# Tuning a nanobody against CutA, mutation by mutation

A tryptophan on a β-strand is the most distinctive residue of this site on CutA, the divalent-cation tolerance protein of Thermus thermophilus. The site also takes in a proline-containing loop and helices that mix charged and nonpolar side chains.

The target sequence is: MEEVVLITVPSEEVARTIAKALVEERLAACVNIVPGLTSIYRWQGEVVEDQELLLLVKTTTHAFPKLKERVKALHPYTVPEIVALPIAEGNREYLDWLRENTG

The starting nanobody is: EVQLVESGGGLVQPGRSLTLSCAASGFTISDKMNTWYRQAPGKQRELVAFIFRELIVYADSVKGRFTISRDNAKNSIYLQMNSLRPEDTALYYCAASDGLHRRGQELPVYWGQGTQVTVSS

Predicted structure:
């Protein structure tokens, strides 16, 4: 089924590299690159704050396993954030386009 | 025994090319993030390029002129430097790390001792 995959990246260059690869290889129909992400999390006993970018990746459940491995191969983080959320509802014509351009 | 050994530096005229090599022993270079840094006199050390898995990244100042590559059979990393400019004059280091943590900390596990590149008229 259709999914939005959330991927956090450290820089615009990494964001563009991943986004282009996923679309070119039909692992995603579309990737939105959203700048201005502030990430607050615990690291080595301290709460830290970083600036990152968010990728909103439009894809399918079927494509996700290959998408995940491709992102891991292009991501500079040792343990990258790659989280899939199912699309419960949507504009049918858009979702049709999504499926036709994934796979 | 773990080592990174740089070679290929020298004195060259502007517009010419050099290839830097970094040979690793005691560990497998393809398991690591492999980075070239440089440090000019009086300046902070700066990232030039890195290769990690399939990701390659360049500093803006060298894009289009420098190429990083890896030869797994020789356990070596290369930096091809074309169209050299006087501002590329620096001590060039190779380093190996486990990748970036999300905080963006790159904690190199191993460093080379550096090879000098001097570009002058």
């Amino acid at each position: 089924m259709e999914e939005v995959v959330l991927i956090t990246v450290p820089s615009e260059e990494v964001a563009r590299t991943i986004a282009k690869a996923l679309v070119e290889e039909r692992l995603a129909a579309c990737v939105n690159i959203v700048p201005g992400l502030t990430s607050i999390y615990r690291w080595q006993g301290e709460v830290v704050e970083d600036q990152e970018l968010l990728l909103l990746v439009k894809t399918t459940t079927h494509a996700f396993p290959k998408l995940k491995e491709r992102v891991k191969a292009l991501h500079p983080y040792t343990v990258p954030e790659i989280v899939a959320l199912p699309i419960a509802e949507g504009n049918r014509e858009y979702l049709d386009w999504l499926r036709e351009n994934t796979g | 025994e773990v080592q990174l050994v740089e070679s290929g530096g020298g004195l060259v005229q502007p517009g010419r090319s050099l290839t830097l090599s970094c040979a690793a022993s005691g560990f497998t270079i393809s398991d690591k993030m492999n980075t070239w840094y440089r440090q000019a006199p009086g300046k902070q050390r700066e990232l030039v390029a890195f290769i990690f898995r399939e990701l390659i990244v360049y500093a803006d100042s060298v894009k289009g002129r420098f190429t990083i590559s890896r030869d797994n059979a020789k356990n070596s990393i290369y930096l091809q430097m074309n169209s050299l400019r006087p501002e590329d004059t620096a001590l060039y280091y190779c380093a190996a790390s486990d990748g970036l943590h999300r905080r963006g900390q790159e904690l190199p596990v191993y460093w080379g001792q550096g090879t000098q590149v001097t570009v002058s008229s």

All structures and binding outcomes here are computational estimates, and none has been measured. Numbering runs sequentially along each chain and follows no antibody scheme.

In the starting model, the binder's CDR3 loop reaches that tryptophan, W43, and runs along the target loop from P76 to T78. CDR1 and CDR2 meet at target P76, and CDR2 also covers the helices. Each mutant is built on the best design so far, the current lead, and compared with it.

## M33→L/F52→R

What happens when two binder residues beside the target's proline change together? The pair is predicted to diminish binding. In the lead, M33 in CDR1 and F52 in CDR2 both rest against target P76, giving its ring nonpolar company. The mutant has no reliable modelled pose, so its contacts cannot be read and neither mutation can be singled out.

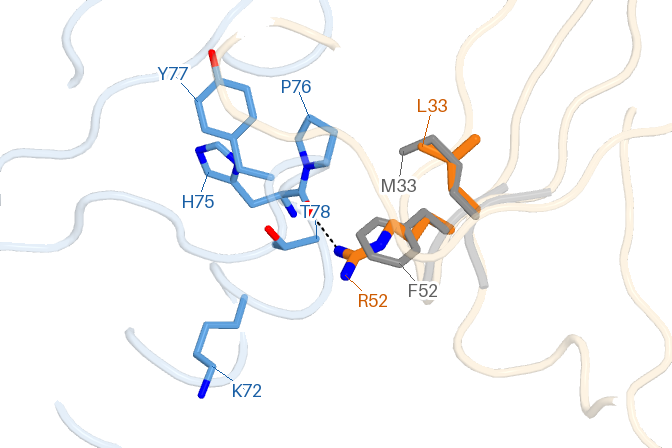
F52→R/M33→L, with old side chains in gray, new ones in orange, and target K72, H75, P76, Y77 and T78 in blue. Only one of the repeated predictions is pictured each time, with dashes for its possible hydrogen bonds; the text goes by what most predictions agree on, which may be fewer bonds.

## E54→L/V57→Y

How does CDR2 fare with leucine and tyrosine facing the helices? Predicted affinity is far lower. Binder E54 originally forms a salt bridge with target R70 and a backbone hydrogen bond with A73, while binder V57 touches target E13. Leucine cannot pair with a charge, and tyrosine needs more room than valine. Either could matter, but the mutant cannot be placed with confidence.

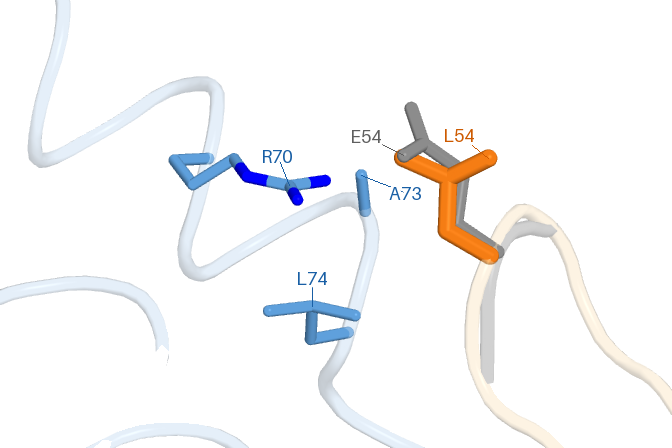
E54→L beside target R70, A73 and L74.

## R102→G/Q105→G

What do two glycines do in CDR3? Predicted affinity is essentially unchanged, and the starting design remains the lead. Binder R102 has salt bridges to target E52 and E81, hydrogen bonds to S39 and Y77, and packing against Y41 and Y77. G102 offers only a backbone hydrogen bond to Y41. Binder position 105 grazes the target either way.

Elsewhere, some contacts drop out, but binder R53 gains hydrogen bonds to the backbone of target H75 and Y77. These may compensate, and the many contacts of R102 appear dispensable here.

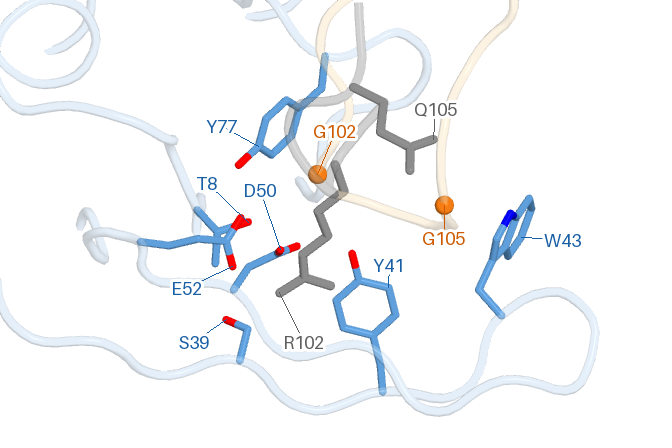
R102→G/Q105→G with target residues including S39, Y41, W43, E52 and Y77.

## L100→M/R103→D

Does a methionine, together with a charge reversal, shift the balance? The computed effect is about neutral, so the lead stays. Binder M100 keeps leucine's backbone hydrogen bonds to target P76 and T78 but loses its contact with Y77. Binder D103 gives up arginine's contacts, including a salt bridge to target D50, and hydrogen-bonds to W43 instead. The gains and losses may roughly cancel.

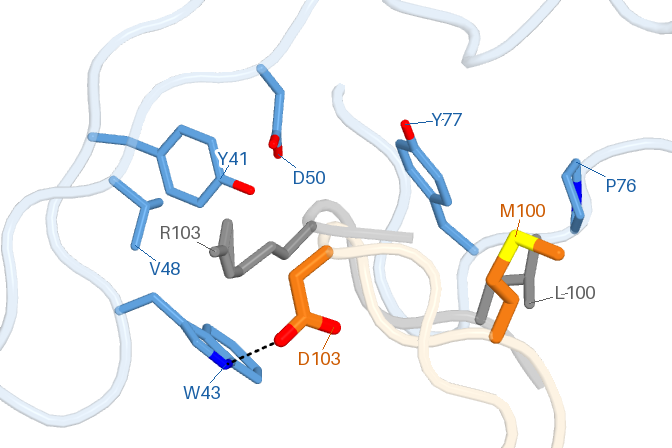
L100→M/R103→D with target Y41, W43, V48, D50, P76 and Y77.

## Y58→K/Q105→L

What about two binder positions that only brush the target? These mutations are computed to be unfavorable. K58 gains a backbone hydrogen bond to target E13, and L105 still hardly reaches W43. However, binder D60 now lies near target E13, and binder K63 near target R16. Repulsion within these like-charged pairs could explain the result, as could lost CDR3 contacts with target Y77 and T78.

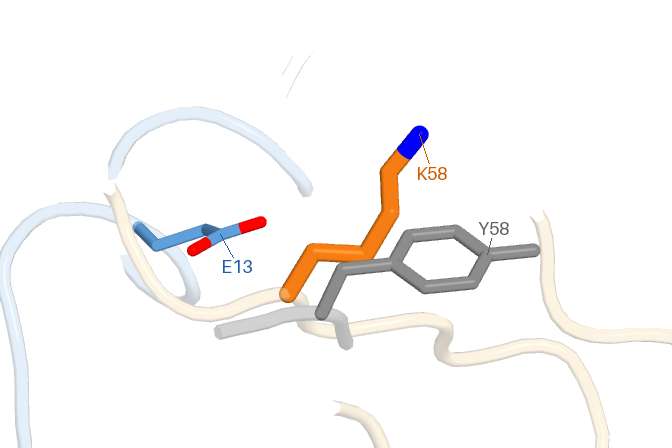
Y58→K beside target E13.

## H101→I/R102→L

How do two aliphatic side chains suit the middle of CDR3? They are predicted to destabilize the complex. In the lead, binder H101 lies against target W43 and R102 reaches the acidic E52 and E81. The mutant yields no trustworthy pose. Since glycine is tolerated at 102, lost salt bridges alone are an unlikely explanation. Branched, greasy side chains may fit this partly polar surface poorly.

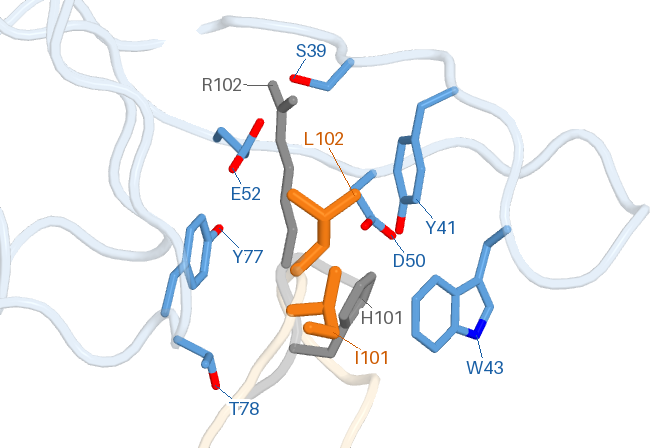
R102→L/H101→I with target residues including Y41, W43, E52 and Y77.

## F52→R/L107→V

What if arginine at 52 comes with a smaller residue at 107? Predicted affinity is slightly higher, and this mutant becomes the current lead. Binder R52 still lies against target P76 and adds hydrogen bonds to the backbone of H75 and Y77. Arginine suits such a loop because its stalk can pack while its tip donates to carbonyls.

Neither residue at 107 makes a steady contact here, so R52 is the likelier contributor, though it is not tested alone. The result also casts suspicion on M33→L in the earlier pairing.

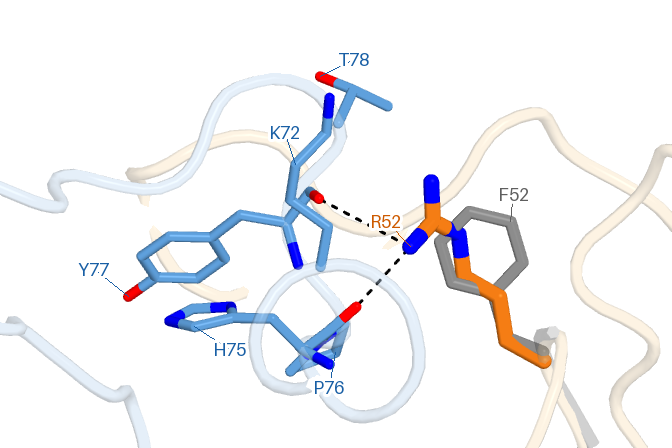
F52→R with target K72, H75, P76, Y77 and T78.

## L100→M/R103→D, alongside R52

How does this familiar pair behave on the new lead? It is predicted to boost binding slightly, and both mutations are carried forward. Binder M100 preserves the backbone bonds to target P76 and T78, and this time keeps the Y77 contact. Binder D103 retains a backbone hydrogen bond to target Y41 but loses arginine's packing against W43 and V48.

These contacts do not explain the gain. R103 shows no salt bridge to target D50 in this lead, however, so replacing it may cost less than before.

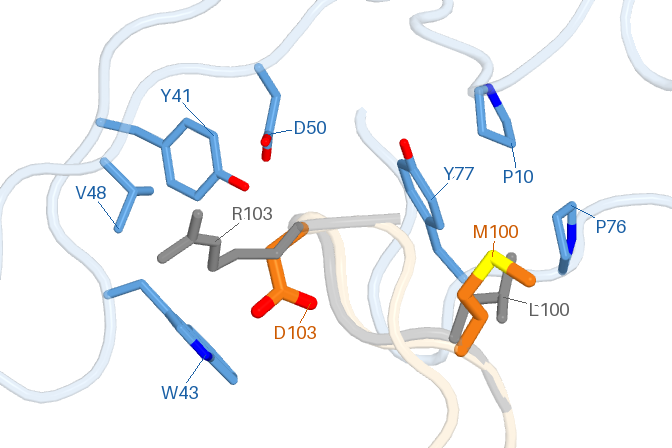
L100→M/R103→D with target residues including Y41, W43, D50, P76 and Y77.

## R52→F/M100→L

What follows from restoring the original residues at 52 and 100? The reversion is computed to be slightly unfavorable. Binder F52 touches target P76 but cannot make arginine's hydrogen bond to the H75 backbone, while L100 makes the same contacts as M100. That points tentatively to position 52, even though binder M33 and D98 regain contacts with the target loop.

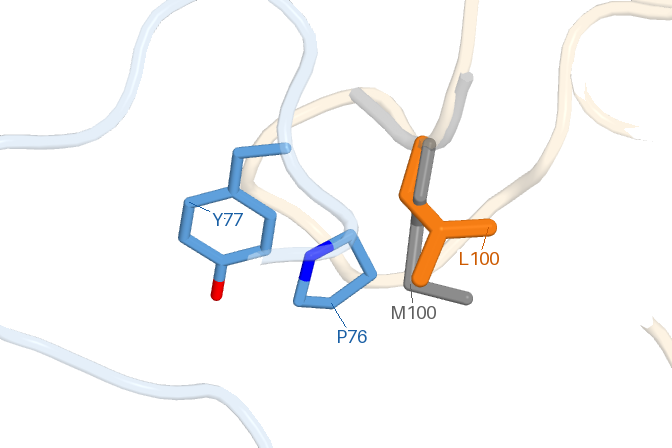
M100→L beside target P76 and Y77.

## R52→S/E54→Y

Can hydroxyl-bearing side chains stand in for two CDR2 charges? This mutant is predicted to destabilize the complex greatly. Serine is probably too short to reach the target H75 backbone as binder R52 does, and tyrosine cannot reproduce the salt bridge from binder E54 to target R70. Without a dependable pose, both explanations remain inferences.

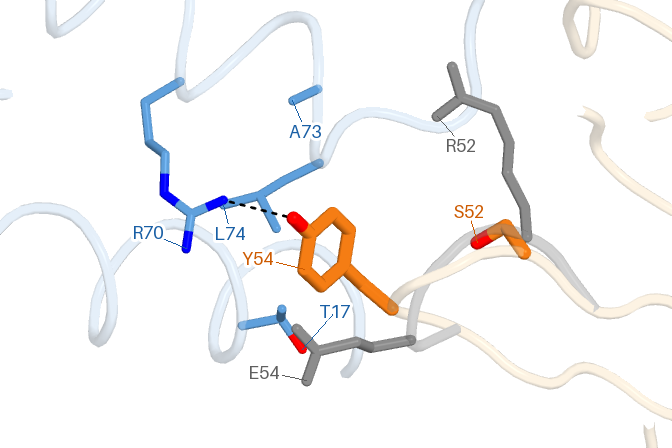
E54→Y/R52→S, with the old binder laid onto the new pose, near target T17, R70, A73 and L74.

## M100→W/H101→L

What comes of a larger ring at 100 and a leucine next door? Predicted affinity is lower. Binder W100 keeps the backbone bonds and packing along the target loop, even adding a hydrogen bond to T78. But L101 only skims target W43, where histidine sat snugly, and binder F50 and R52 lose their packing against P76. The local gain may come at the expense of neighboring contacts.

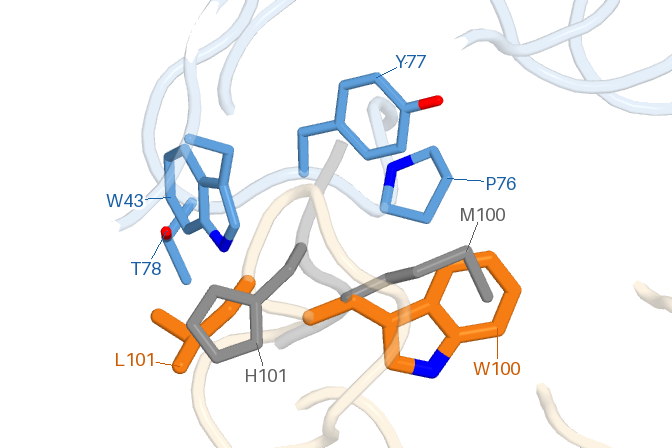
M100→W/H101→L with target W43, P76, Y77 and T78.

## E54→Q/R102→Y

How does the binder respond to neutral residues at 54 and 102? The change is predicted to diminish binding sharply. It removes the charges behind the lead's salt bridges, from E54 to target R70 and from R102 to target E52 and E81, and no convincing pose emerges. Glutamine is close to glutamate in shape, which hints that charge matters at 54, although a bulky tyrosine at 102 could also be responsible.

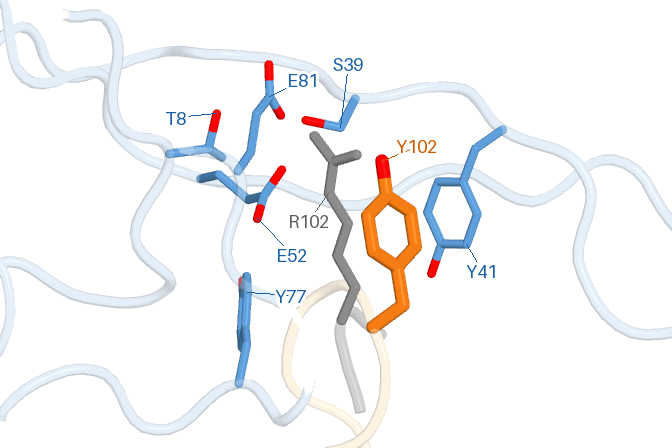
R102→Y with target T8, S39, Y41, E52, Y77 and E81.

## H101→S/P108→D

What do serine and aspartate bring to CDR3? They are predicted to stabilize the complex, making this mutant the current lead. Binder S101 still contacts target W43 despite its smaller size, and position 108 has no steady contact before or after.

Elsewhere, binder M33 regains target P76, while R52 trades its packing there for a hydrogen bond to the A73 backbone. Binder R53 and E54 each lose a hydrogen bond, and E54 approaches the like-charged target E25. This mixed picture leaves the gain unexplained, though replacing a proline might let CDR3 settle differently.

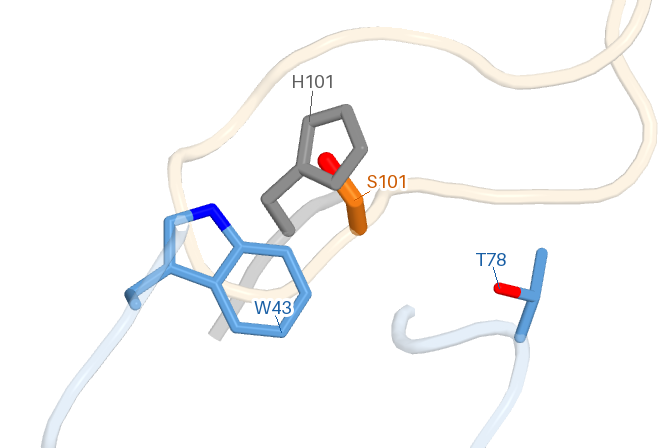
H101→S beside target W43 and T78.

## M33→V/M100→L

Can branched side chains replace the two methionines at the target loop? The swap is computed to be strongly unfavorable. Binder V33 loses methionine's contact with target P76, whereas L100 keeps the backbone bonds to P76 and T78. Binder S101 and R102 also lose W43, and L55 loses L74. Because leucine and methionine at 100 differ little in earlier mutants, the shortened residue at 33 is the likelier cause.

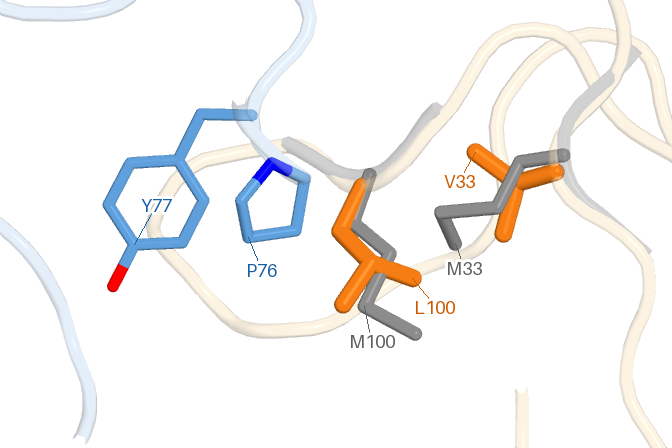
M100→L/M33→V beside target P76 and Y77.

## The resulting design

The best design carries F52→R/L100→M/H101→S/R103→D/L107→V/P108→D. Its predicted affinity is far higher than that of the starting nanobody, and its interface is modelled with moderate confidence.

Its sequence is: EVQLVESGGGLVQPGRSLTLSCAASGFTISDKMNTWYRQAPGKQRELVAFIRRELIVYADSVKGRFTISRDNAKNSIYLQMNSLRPEDTALYYCAASDGMSRDGQEVDVYWGQGTQVTVSS

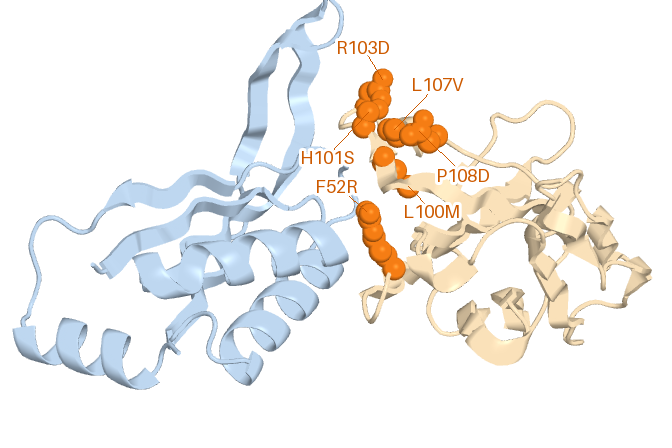
The whole final complex, with the target in pale blue, the binder in pale orange, and side chains that differ from the start as orange spheres.

## What CutA wants from a binder

The predictions favor a binder that surrounds the target's H75 to T78 loop. That means a long, flexible methionine at binder position 33 against P76, an arginine at 52 donating hydrogen bonds to the target backbone, and backbone pairing from position 100. Methionine is favored there, with leucine apparently close behind.

Along the helices, the models favor glutamate at binder position 54 opposite target R70, with nonpolar L55 against target V14, T17 and L74. At target W43, the best design places small polar residues, S101 and D103. Its R102 lies against the target's aromatic rings and pairs with E52, though glycine is tolerated there in one pairing.

The changes to avoid are removing the charge at 54, shortening 33 to a branched residue, putting bulky hydrophobic side chains at 101 or 102, and crowding like charges around target E13 and R16. Since mutations always come in pairs here, each of these single-position preferences is an inference from the predictions.